A glutamate, followed along its strand by a leucine and a valine, is the most distinctive residue of this site on a putative bacterial periplasmic or secreted lipoprotein. The binder was an antibody Fv.

Target: MPKRYTSRELIKLAEEYGWELVSVKGDHHNFKHQESRFVVTIVHPQKDVPIGRAVNTVKKIKLEVK

Starting Fv: VH: QVQLQESGPGLVKPSETLSLTCTVSGGPLRSKYRFLGWIRQPPGKGLEWIGSISHSGRTYYNPSLKSRVTISVDTSKNQFSLKMNSMTAADTAVYYCARQQSIVSDDENYIESVYLNYWGQGTLVTVSS VL: QSALTQPPSVSGAPGQRVAISCTGSSANLLNGDFIHWYQQLPRTAPKLLIYGNYIWSSGVPDRFSGSQSGTSASLVITGLQPEDEADYFCQSLGQKPFISVFGTGTKVTVL

Backbone model:
């Protein structure tokens, strides 16, 4: 069973990997990392992030996506 | 692991110029959303923002200090500096350098906020004859 | 000189809830602003605690929470612990030409 994430856990993971908050639009929190071309967007607060979105977000946070 | 370290004299005579340097390690000094700042705290009192410099070199100063303050960057040494003229006893404080992160508008044309995510340990500067 | 207003001190017994307010000197100072919170343990540098109104910095326990409503912001500590005894400062952008304005600071005492 894949790990379920809250938005707080995803943001914490992003910070641990060196991502920085650069803009907020409504509940959409946009993070950037100087070694990634992606923007990581996390809807916060959200107690149960859909598993597919969480998996994709975690891969981007960990720099596992080209 | 970003680290900031202040350096400079701990004692300054009245009317003289304070000169402090902050050395940044653990990452590049400049980045698009990054500011570099100086904050001070008189003993037993609160925090006062002195000024900041953006990645583009634009400076922002506390209006109450602007006439006496210059902040500059030396990217070759990964350092930024504070100069403050005409020091008085009221300027006795712990001086902190900090790395700051900006939050910008959707079109990136405006700064909506700046927070201080990394702080130096602080250096006490005493103004005394 | 512009500053955000905080109570000088708050106190609580271990396990209790304390709240720290942060208000602007004008009605619009905090309206629409992001509020950040810093913890300063005795004889140490301030440390980022909460940013963007309610986002935890790395290593911050769940018992800390932040909120913003209109012209006021709040830091809440639930389940107060002895190690939470510190000074707490809020901070916002402020009005031009400021890009950083700190609150007056609140000492939290654990009884």
């Amino acid at each position: 069973m894949p790990k379920r994430y809250t938005s707080r856990e995803l943001i914490k993971l992003a910070e641990e990997y060196g991502w920085e908050l650069v803009s907020v639009k409504g509940d959409h929190h946009n993070f950037k990392h100087q070694e990634s071309r992606f923007v990581v967007t996390i809807v916060h607060p959200q107690k149960d992030v859909p598993i597919g979105r969480a998996v994709n977000t975690v891969k981007k946070i960990k720099l596992e996506v080209k | 692991q970003v680290q900031l370290q202040e350096s400079g004299p701990g004692l300054v005579k009245p009317s003289e110029t304070l000169s402090l340097t902050c050395t940044v390690s653990g990452g590049p000094l400049r980045s698009k959303y990054r500011f570099l700042g100086w904050i001070r705290q008189p003993p037993g009192k609160g925090l006062e923002w002195i000024g900041s410099i953006s990645h583009s070199g634009r400076t922002y100063y506390n209006p109450s200090l602007k006439s006496r303050v210059t902040i500059s960057v030396d990217t070759s040494k990964n350092q930024f500096s504070l100069k403050m003229n005409s020091m008085t006893a009221a300027d006795t404080a712990v001086y902190y350098c900090a790395r700051q992160q900006s939050i910008v508008s959707d079109d990136e044309n405006y700064i909506e906020s700046v927070y201080l995510n990394y702080w130096g340990q602080g250096t006490l500067v005493t103004v005394s004859s | 000189q512009s500053a955000l207003t905080q109570p000088p001190s708050v106190s609580g017994a271990p396990g209790q809830r304390v709240a720290i307010s942060c208000t602007g000197s004008s009605a619009n100072l905090l309206n629409g602003d992001f509020i950040h919170w810093y913890q300063q343990l005795p004889r140490t540098a301030p440390k980022l605690l909460i940013y963007g109104n309610y986002i935890w910095s790395s290593g911050v326990p769940d018992r800390f929470s932040g909120s913003q409503s209109g012209t006021s912001a709040s830091l809440v500590i639930t389940g107060l612990q002895p190690e939470d005894e510190a000074d707490y400062f809020c901070q916002s952008l402020g009005q031009k030409p400021f890009i950083s304005v700190f609150g007056t600071g609140t000492k939290v005492t654990v009884l």

Numbering runs sequentially along each chain; residues not marked heavy or light belong to the target. All structures and binding outcomes were predicted from modelled interfaces, and none was measured. Each mutant was made from and compared with the incumbent, the best design so far. The first incumbent, the starting Fv, could not be placed reliably on the target.

## Mutant 1

Light G94E added an acid to CDR-L3, where the glycine had no assignable contacts. Here the mutation kept predicted binding about steady, and it was not retained. The pose stayed uncertain.

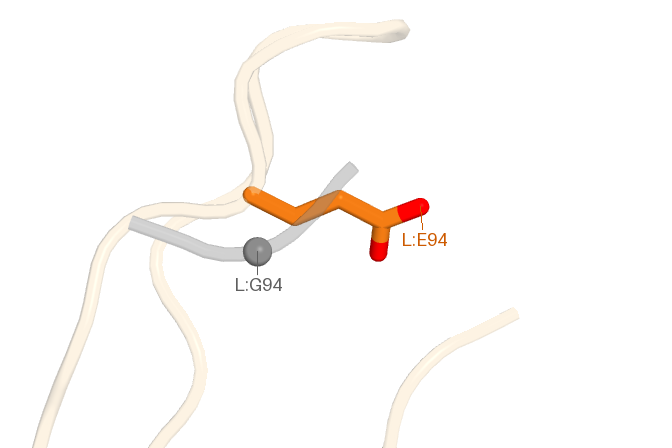
Light G94E, with no target residue near enough to draw; close-ups show old side chains gray, new ones orange and target residues blue. These views use one predicted model apiece and draw its polar contacts as dashes; only those that persist from model to model count as bonds in the text.

## Mutant 2

Change: heavy I103Y + light W56E, in CDR-H3 and CDR-L2, both without known partners. Predicted effect on the Fv's hold: looser. No dependable pose emerged to explain the loss, and the pair was dropped.

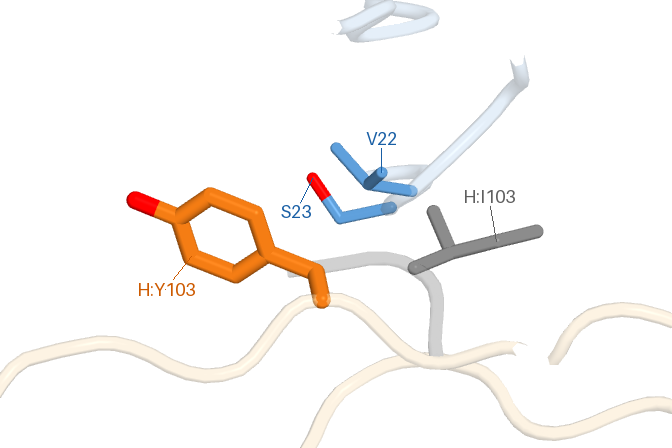
Heavy I103Y with V22 and S23, the old binder overlaid on the new pose.

## Mutant 3

Heavy Y115L removed a ring and hydroxyl of unknown role from CDR-H3. The verdict was reduced predicted binding. The rejected mutant also lacked a reliable pose.

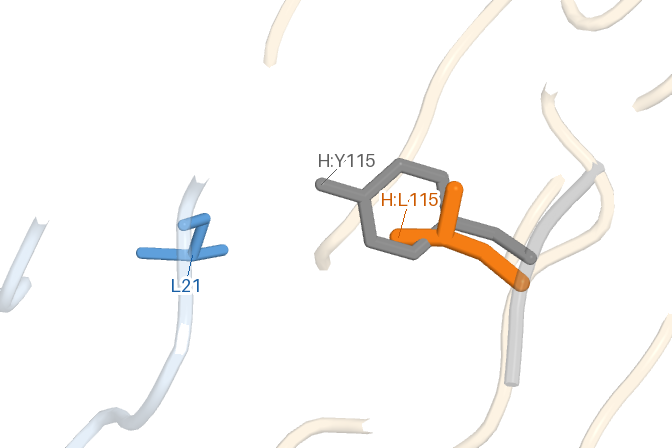
Heavy Y115L with L21.

## Mutant 4

Heavy Q101K + light F34S added a charge to CDR-H3 and removed a ring from CDR-L1, at sites with undefined contacts. Once they were introduced, the modelled interaction weakened. Placement remained unclear, and neither was kept.

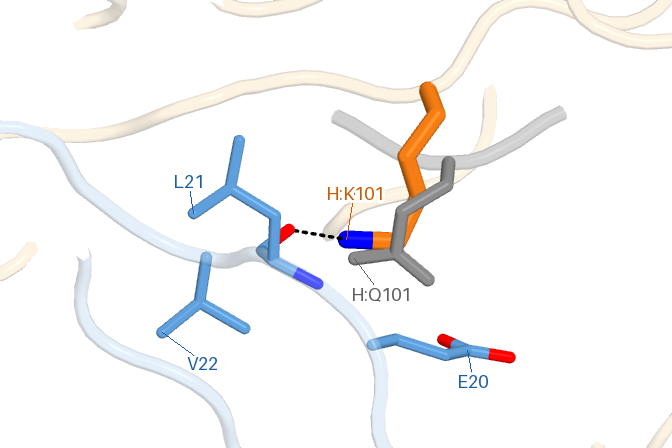
Heavy Q101K with E20, L21 and V22.

## Mutant 5

Heavy Q101E + S102Q altered adjacent CDR-H3 residues with no established partners. Here the pair lowered predicted binding and was discarded. Both charges at heavy 101 had now accompanied losses, though neither was tested alone or gave a trustworthy pose.

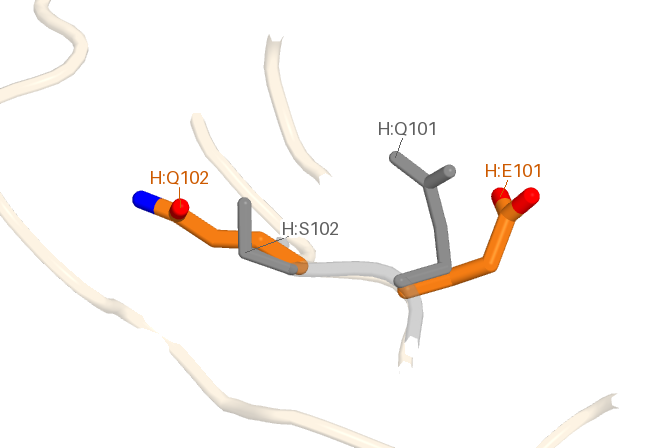
Heavy Q101E + S102Q, the old binder overlaid on the new pose, with no target residue near enough to draw.

## Mutant 6

Change: heavy I103E + Y115K, charging two CDR-H3 positions whose contacts were unresolved. Predicted effect on the hold: looser. Lost hydrophobic surface may have mattered, but the pose was too uncertain to tell. The incumbent stood.

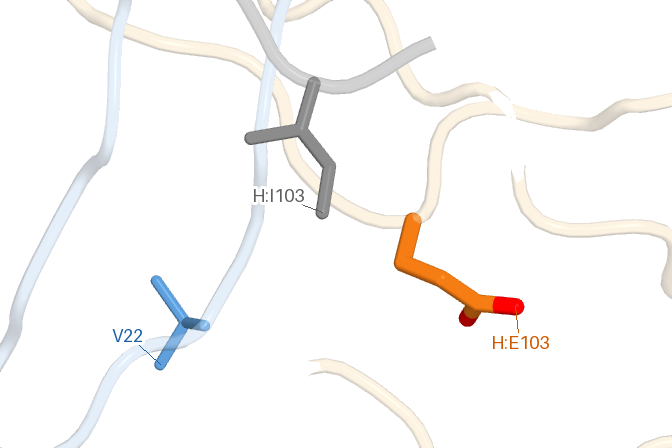
Heavy I103E with V22, the old binder overlaid on the new pose.

## Mutant 7

Heavy V104A + light S57W trimmed CDR-H3 and enlarged CDR-L2, again without known contacts. The verdict was reduced computed binding. No credible pose offered a reason, and both were set aside.

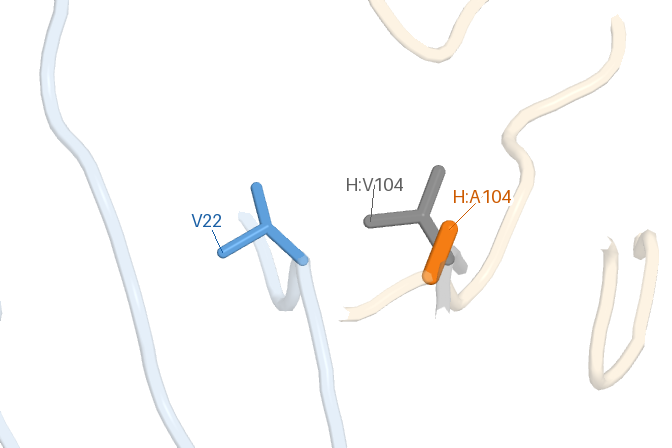
Heavy V104A with V22.

## Mutant 8

Heavy P28S + light I55L replaced a CDR-H1 proline and a CDR-L2 isoleucine, neither with defined partners. Once they were introduced, the predicted interaction strengthened, and this mutant became the incumbent.

The Fv now had a defined pose, with light L55 against I11, L21 and H29 and heavy S28 grazing Q34. Leucine may have suited that largely hydrophobic patch, or removing proline may have relaxed CDR-H1; the two effects could not be separated.

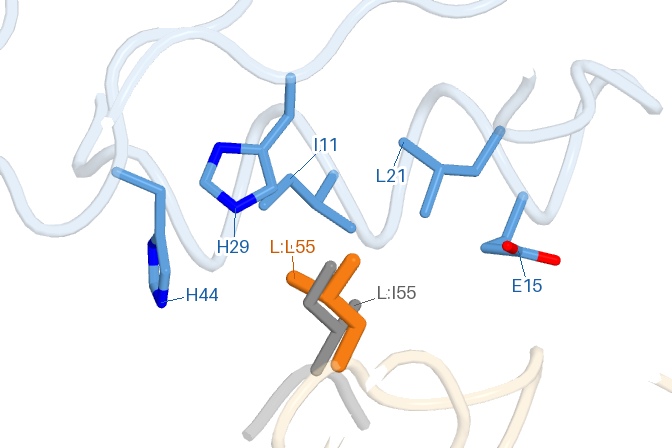
Light I55L with I11, E15, L21, H29 and H44.

## Mutant 9

Light L55F enlarged the side chain resting on I11, L21 and H29. Here the mutation sharply lowered predicted binding and was rejected. The pose became unreliable again, suggesting that the patch accommodated leucine but not a rigid ring.

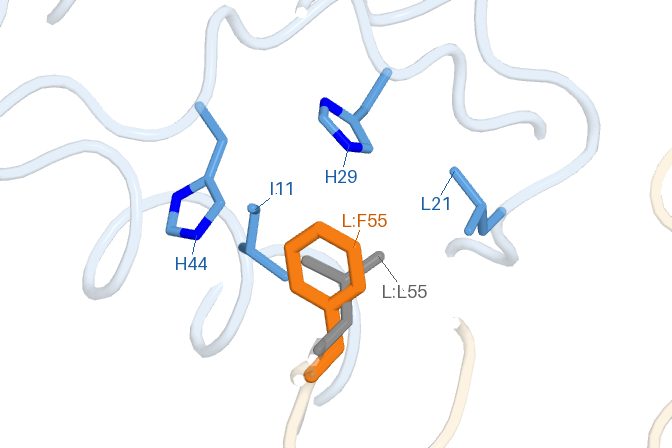
Light L55F with I11, L21, H29 and H44.

## Mutant 10

Change: heavy S31Y, at a CDR-H1 serine with no consistent target contact. Predicted effect on the hold: much tighter. The tyrosine packed against Q34, probably bridging a gap to this target loop that serine was too short to cross. This mutant became the incumbent.

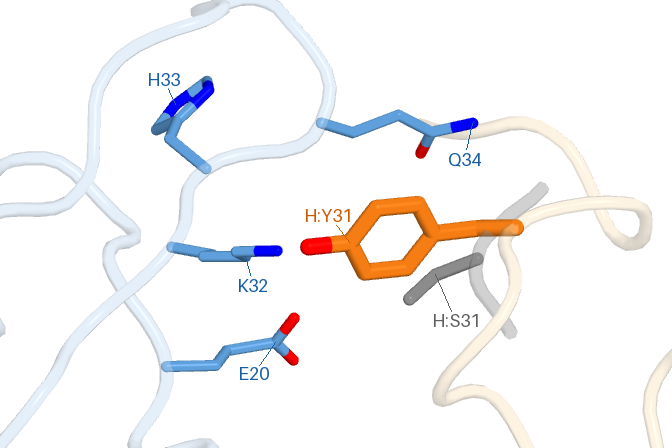
Heavy S31Y with E20, K32, H33 and Q34.

## Mutant 11

Heavy S102W + light W56D replaced a serine that brushed L21 and V22 and a tryptophan that lay against R8 and H44. The verdict was greatly reduced predicted binding, and neither was kept.

Heavy W102 still only skimmed the strand. Light D56 formed salt bridges with R8 and K12, and the light S58 backbone hydrogen-bonded to E15. However, L21 lost its backbone hydrogen bond from heavy Q101 and its packing with light L55. The new ion pairs apparently could not offset the lost packing and loosened strand contact.

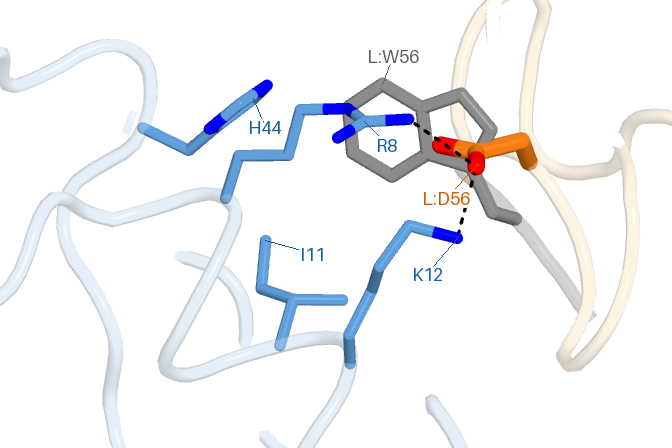
Light W56D with R8, I11, K12 and H44.

## Mutant 12

Heavy Y31H + R34S altered CDR-H1, where the tyrosine packed on Q34 and the arginine bonded to E20 and Q34. Once they were introduced, the modelled interaction weakened greatly, so the incumbent stood.

Heavy H31 still met Q34, but heavy S34 made no lasting contact, and heavy Q101 released the L21 backbone. Losing arginine's reach and charge was a plausible cause, though the histidine may have contributed.

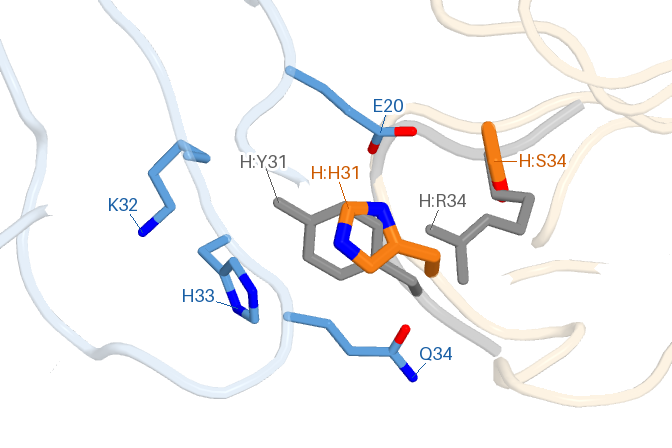
Heavy Y31H + R34S with E20, K32, H33 and Q34.

## Mutant 13

Heavy R34W + I111V replaced the same arginine, salt-bridged to E20 and hydrogen-bonded to Q34, and a CDR-H3 isoleucine without stable target contacts. Here the pair steeply lowered predicted binding and was dropped. No reliable pose remained. As with serine, the uncharged replacement probably suited these polar partners poorly, although heavy I111V was not tested separately.

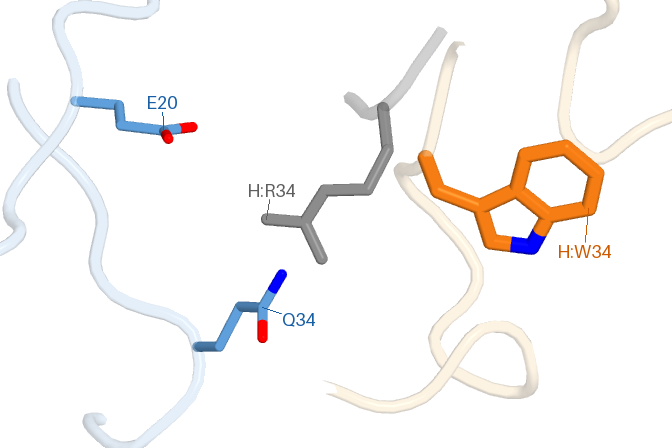
Heavy R34W with E20 and Q34.

## Mutant 14

Change: heavy Y33F, at a CDR-H1 tyrosine that packed against V22 and K32 and hydrogen-bonded to K32. Predicted effect on the hold: looser. Phenylalanine preserved the packing but lost the hydrogen bond, implying that the hydroxyl itself contributed. Tyrosine was retained.

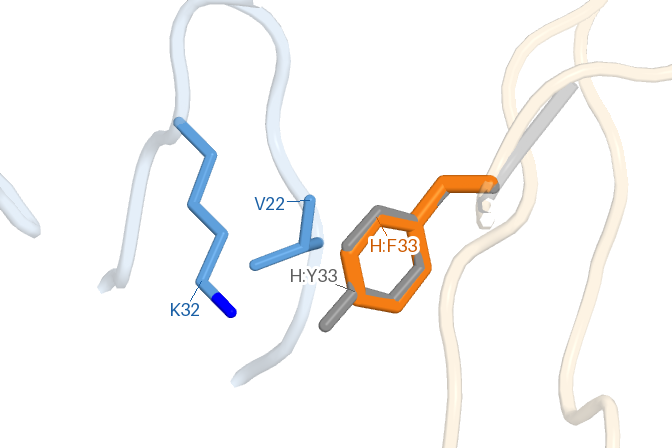
Heavy Y33F with V22 and K32.

## Mutant 15

Heavy Y33M + light W56D removed the rings lying against V22 and K32 and against R8 and H44, respectively. The verdict was greatly reduced computed binding, and both were discarded.

Heavy M33 found no steady partner, and heavy Y31 shifted from Q34 to K32. Light D56 again paired with R8 and K12, also packing on K12, while light Y54 lost its hold on H29. Charge pairing seemed a poor exchange for aromatic packing, though light W56D was never isolated.

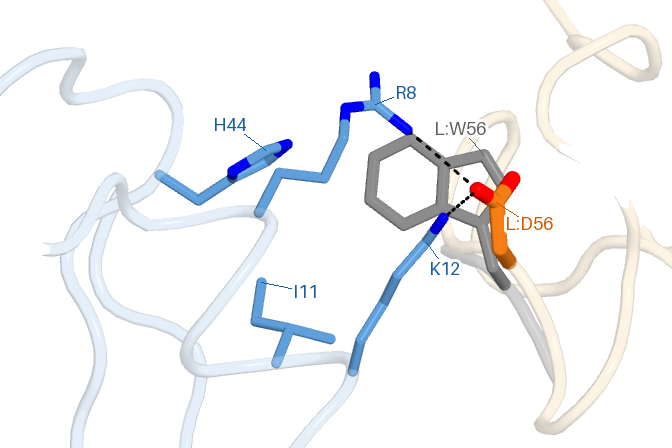
Light W56D with R8, I11, K12 and H44.

## Mutant 16

Heavy N117R + light N53K replaced a CDR-H3 asparagine hydrogen-bonded to E20 and a CDR-L2 asparagine with no persistent target contact. Once they were introduced, the predicted interaction strengthened, giving a new incumbent.

Heavy R117 formed salt bridges with E15 and E20 and packed along E20; light K53 remained unengaged. Heavy Y115 gained packing and a hydrogen bond with E20, and light L55 reached H44. Meanwhile, heavy R34 and R99 gave up their salt bridges to E20, and the heavy S28 backbone released Q34. An arginine spanning both acids was the likelier source of the gain, though the lysine could have acted indirectly.

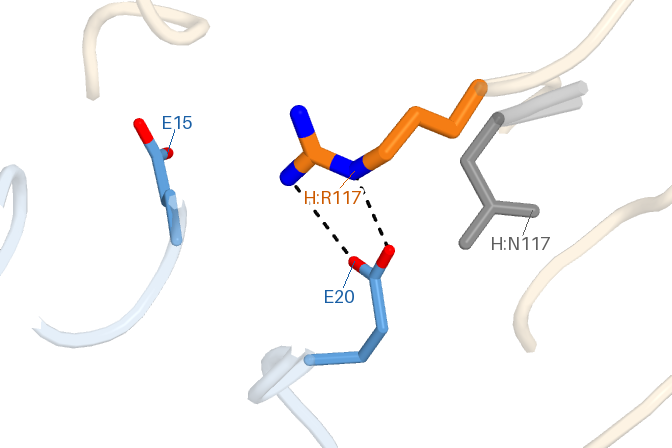
Heavy N117R with E15 and E20.

## Mutant 17

Heavy S102E + light L55I replaced the serine skimming L21 and V22 and the leucine now resting on H29 and H44. Here the pair sharply lowered predicted binding and was rejected.

Heavy E102 remained marginal, and light I55 packed on I11 instead. Heavy S28 and R99 recovered their bonds to Q34 and E20, but heavy Q101 lost the L21 backbone, and packing disappeared between heavy Y115 and E20 and between light Y54 and H29. The β-branched isoleucine may have misaligned CDR-L2, or an acid beside hydrophobic residues may have disturbed CDR-H3.

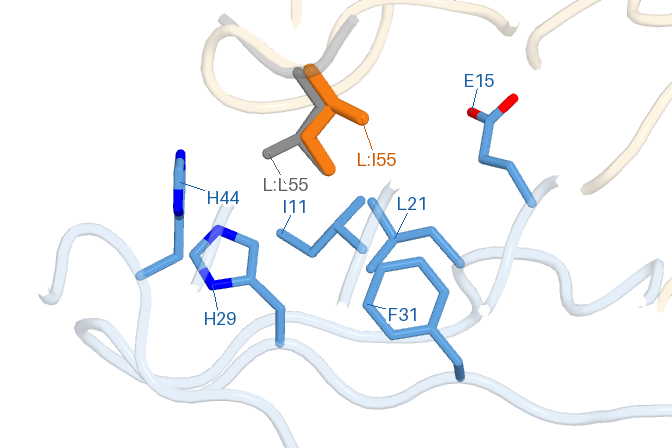
Light L55I with I11, E15, L21, H29, F31 and H44.

## What the predictions favored

The best design was mutant 16, carrying heavy P28S + S31Y + N117R and light N53K + I55L. It had a confidently modelled interface and far better predicted binding than the start.

Final Fv: VH: QVQLQESGPGLVKPSETLSLTCTVSGGSLRYKYRFLGWIRQPPGKGLEWIGSISHSGRTYYNPSLKSRVTISVDTSKNQFSLKMNSMTAADTAVYYCARQQSIVSDDENYIESVYLRYWGQGTLVTVSS VL: QSALTQPPSVSGAPGQRVAISCTGSSANLLNGDFIHWYQQLPRTAPKLLIYGKYLWSSGVPDRFSGSQSGTSASLVITGLQPEDEADYFCQSLGQKPFISVFGTGTKVTVL

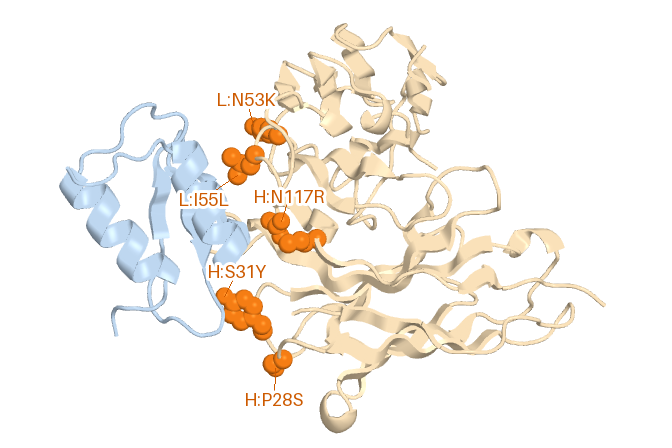
The final complex, target pale blue and binder pale orange, with side chains that differ from the start as orange spheres.

The predictions favored a binder that gripped the E20–V22 strand with CDR-H3. Heavy Q101 and Y115 packed on E20 and hydrogen-bonded to the L21 backbone, heavy I103 covered L21, and heavy V104 paired with V22 through the backbone. Complementary charges surrounded this core: heavy R117 for E15 and E20, heavy D106 for K25, heavy E108 for K32 and light D62 for R8.

On one flank, the models preferred tyrosines at heavy 31 and 33, with the latter's hydroxyl on K32, and arginine at heavy 34 reaching Q34. On the other, they preferred leucine at light 55, which joined light Y54 against H29 and H44, and tryptophan at light 56 against R8. Light F34 covered V24, and light Y51 met E15 and L21.

Single mutations argued against phenylalanine at light 55 or heavy 33 and, less securely, leucine at heavy 115. Paired mutations cautioned against acids at light 56, uncharged residues at heavy 34, and bulk or negative charge at heavy 102. New salt bridges did not raise predicted binding when aromatic packing and the bond to the L21 backbone were lost with them.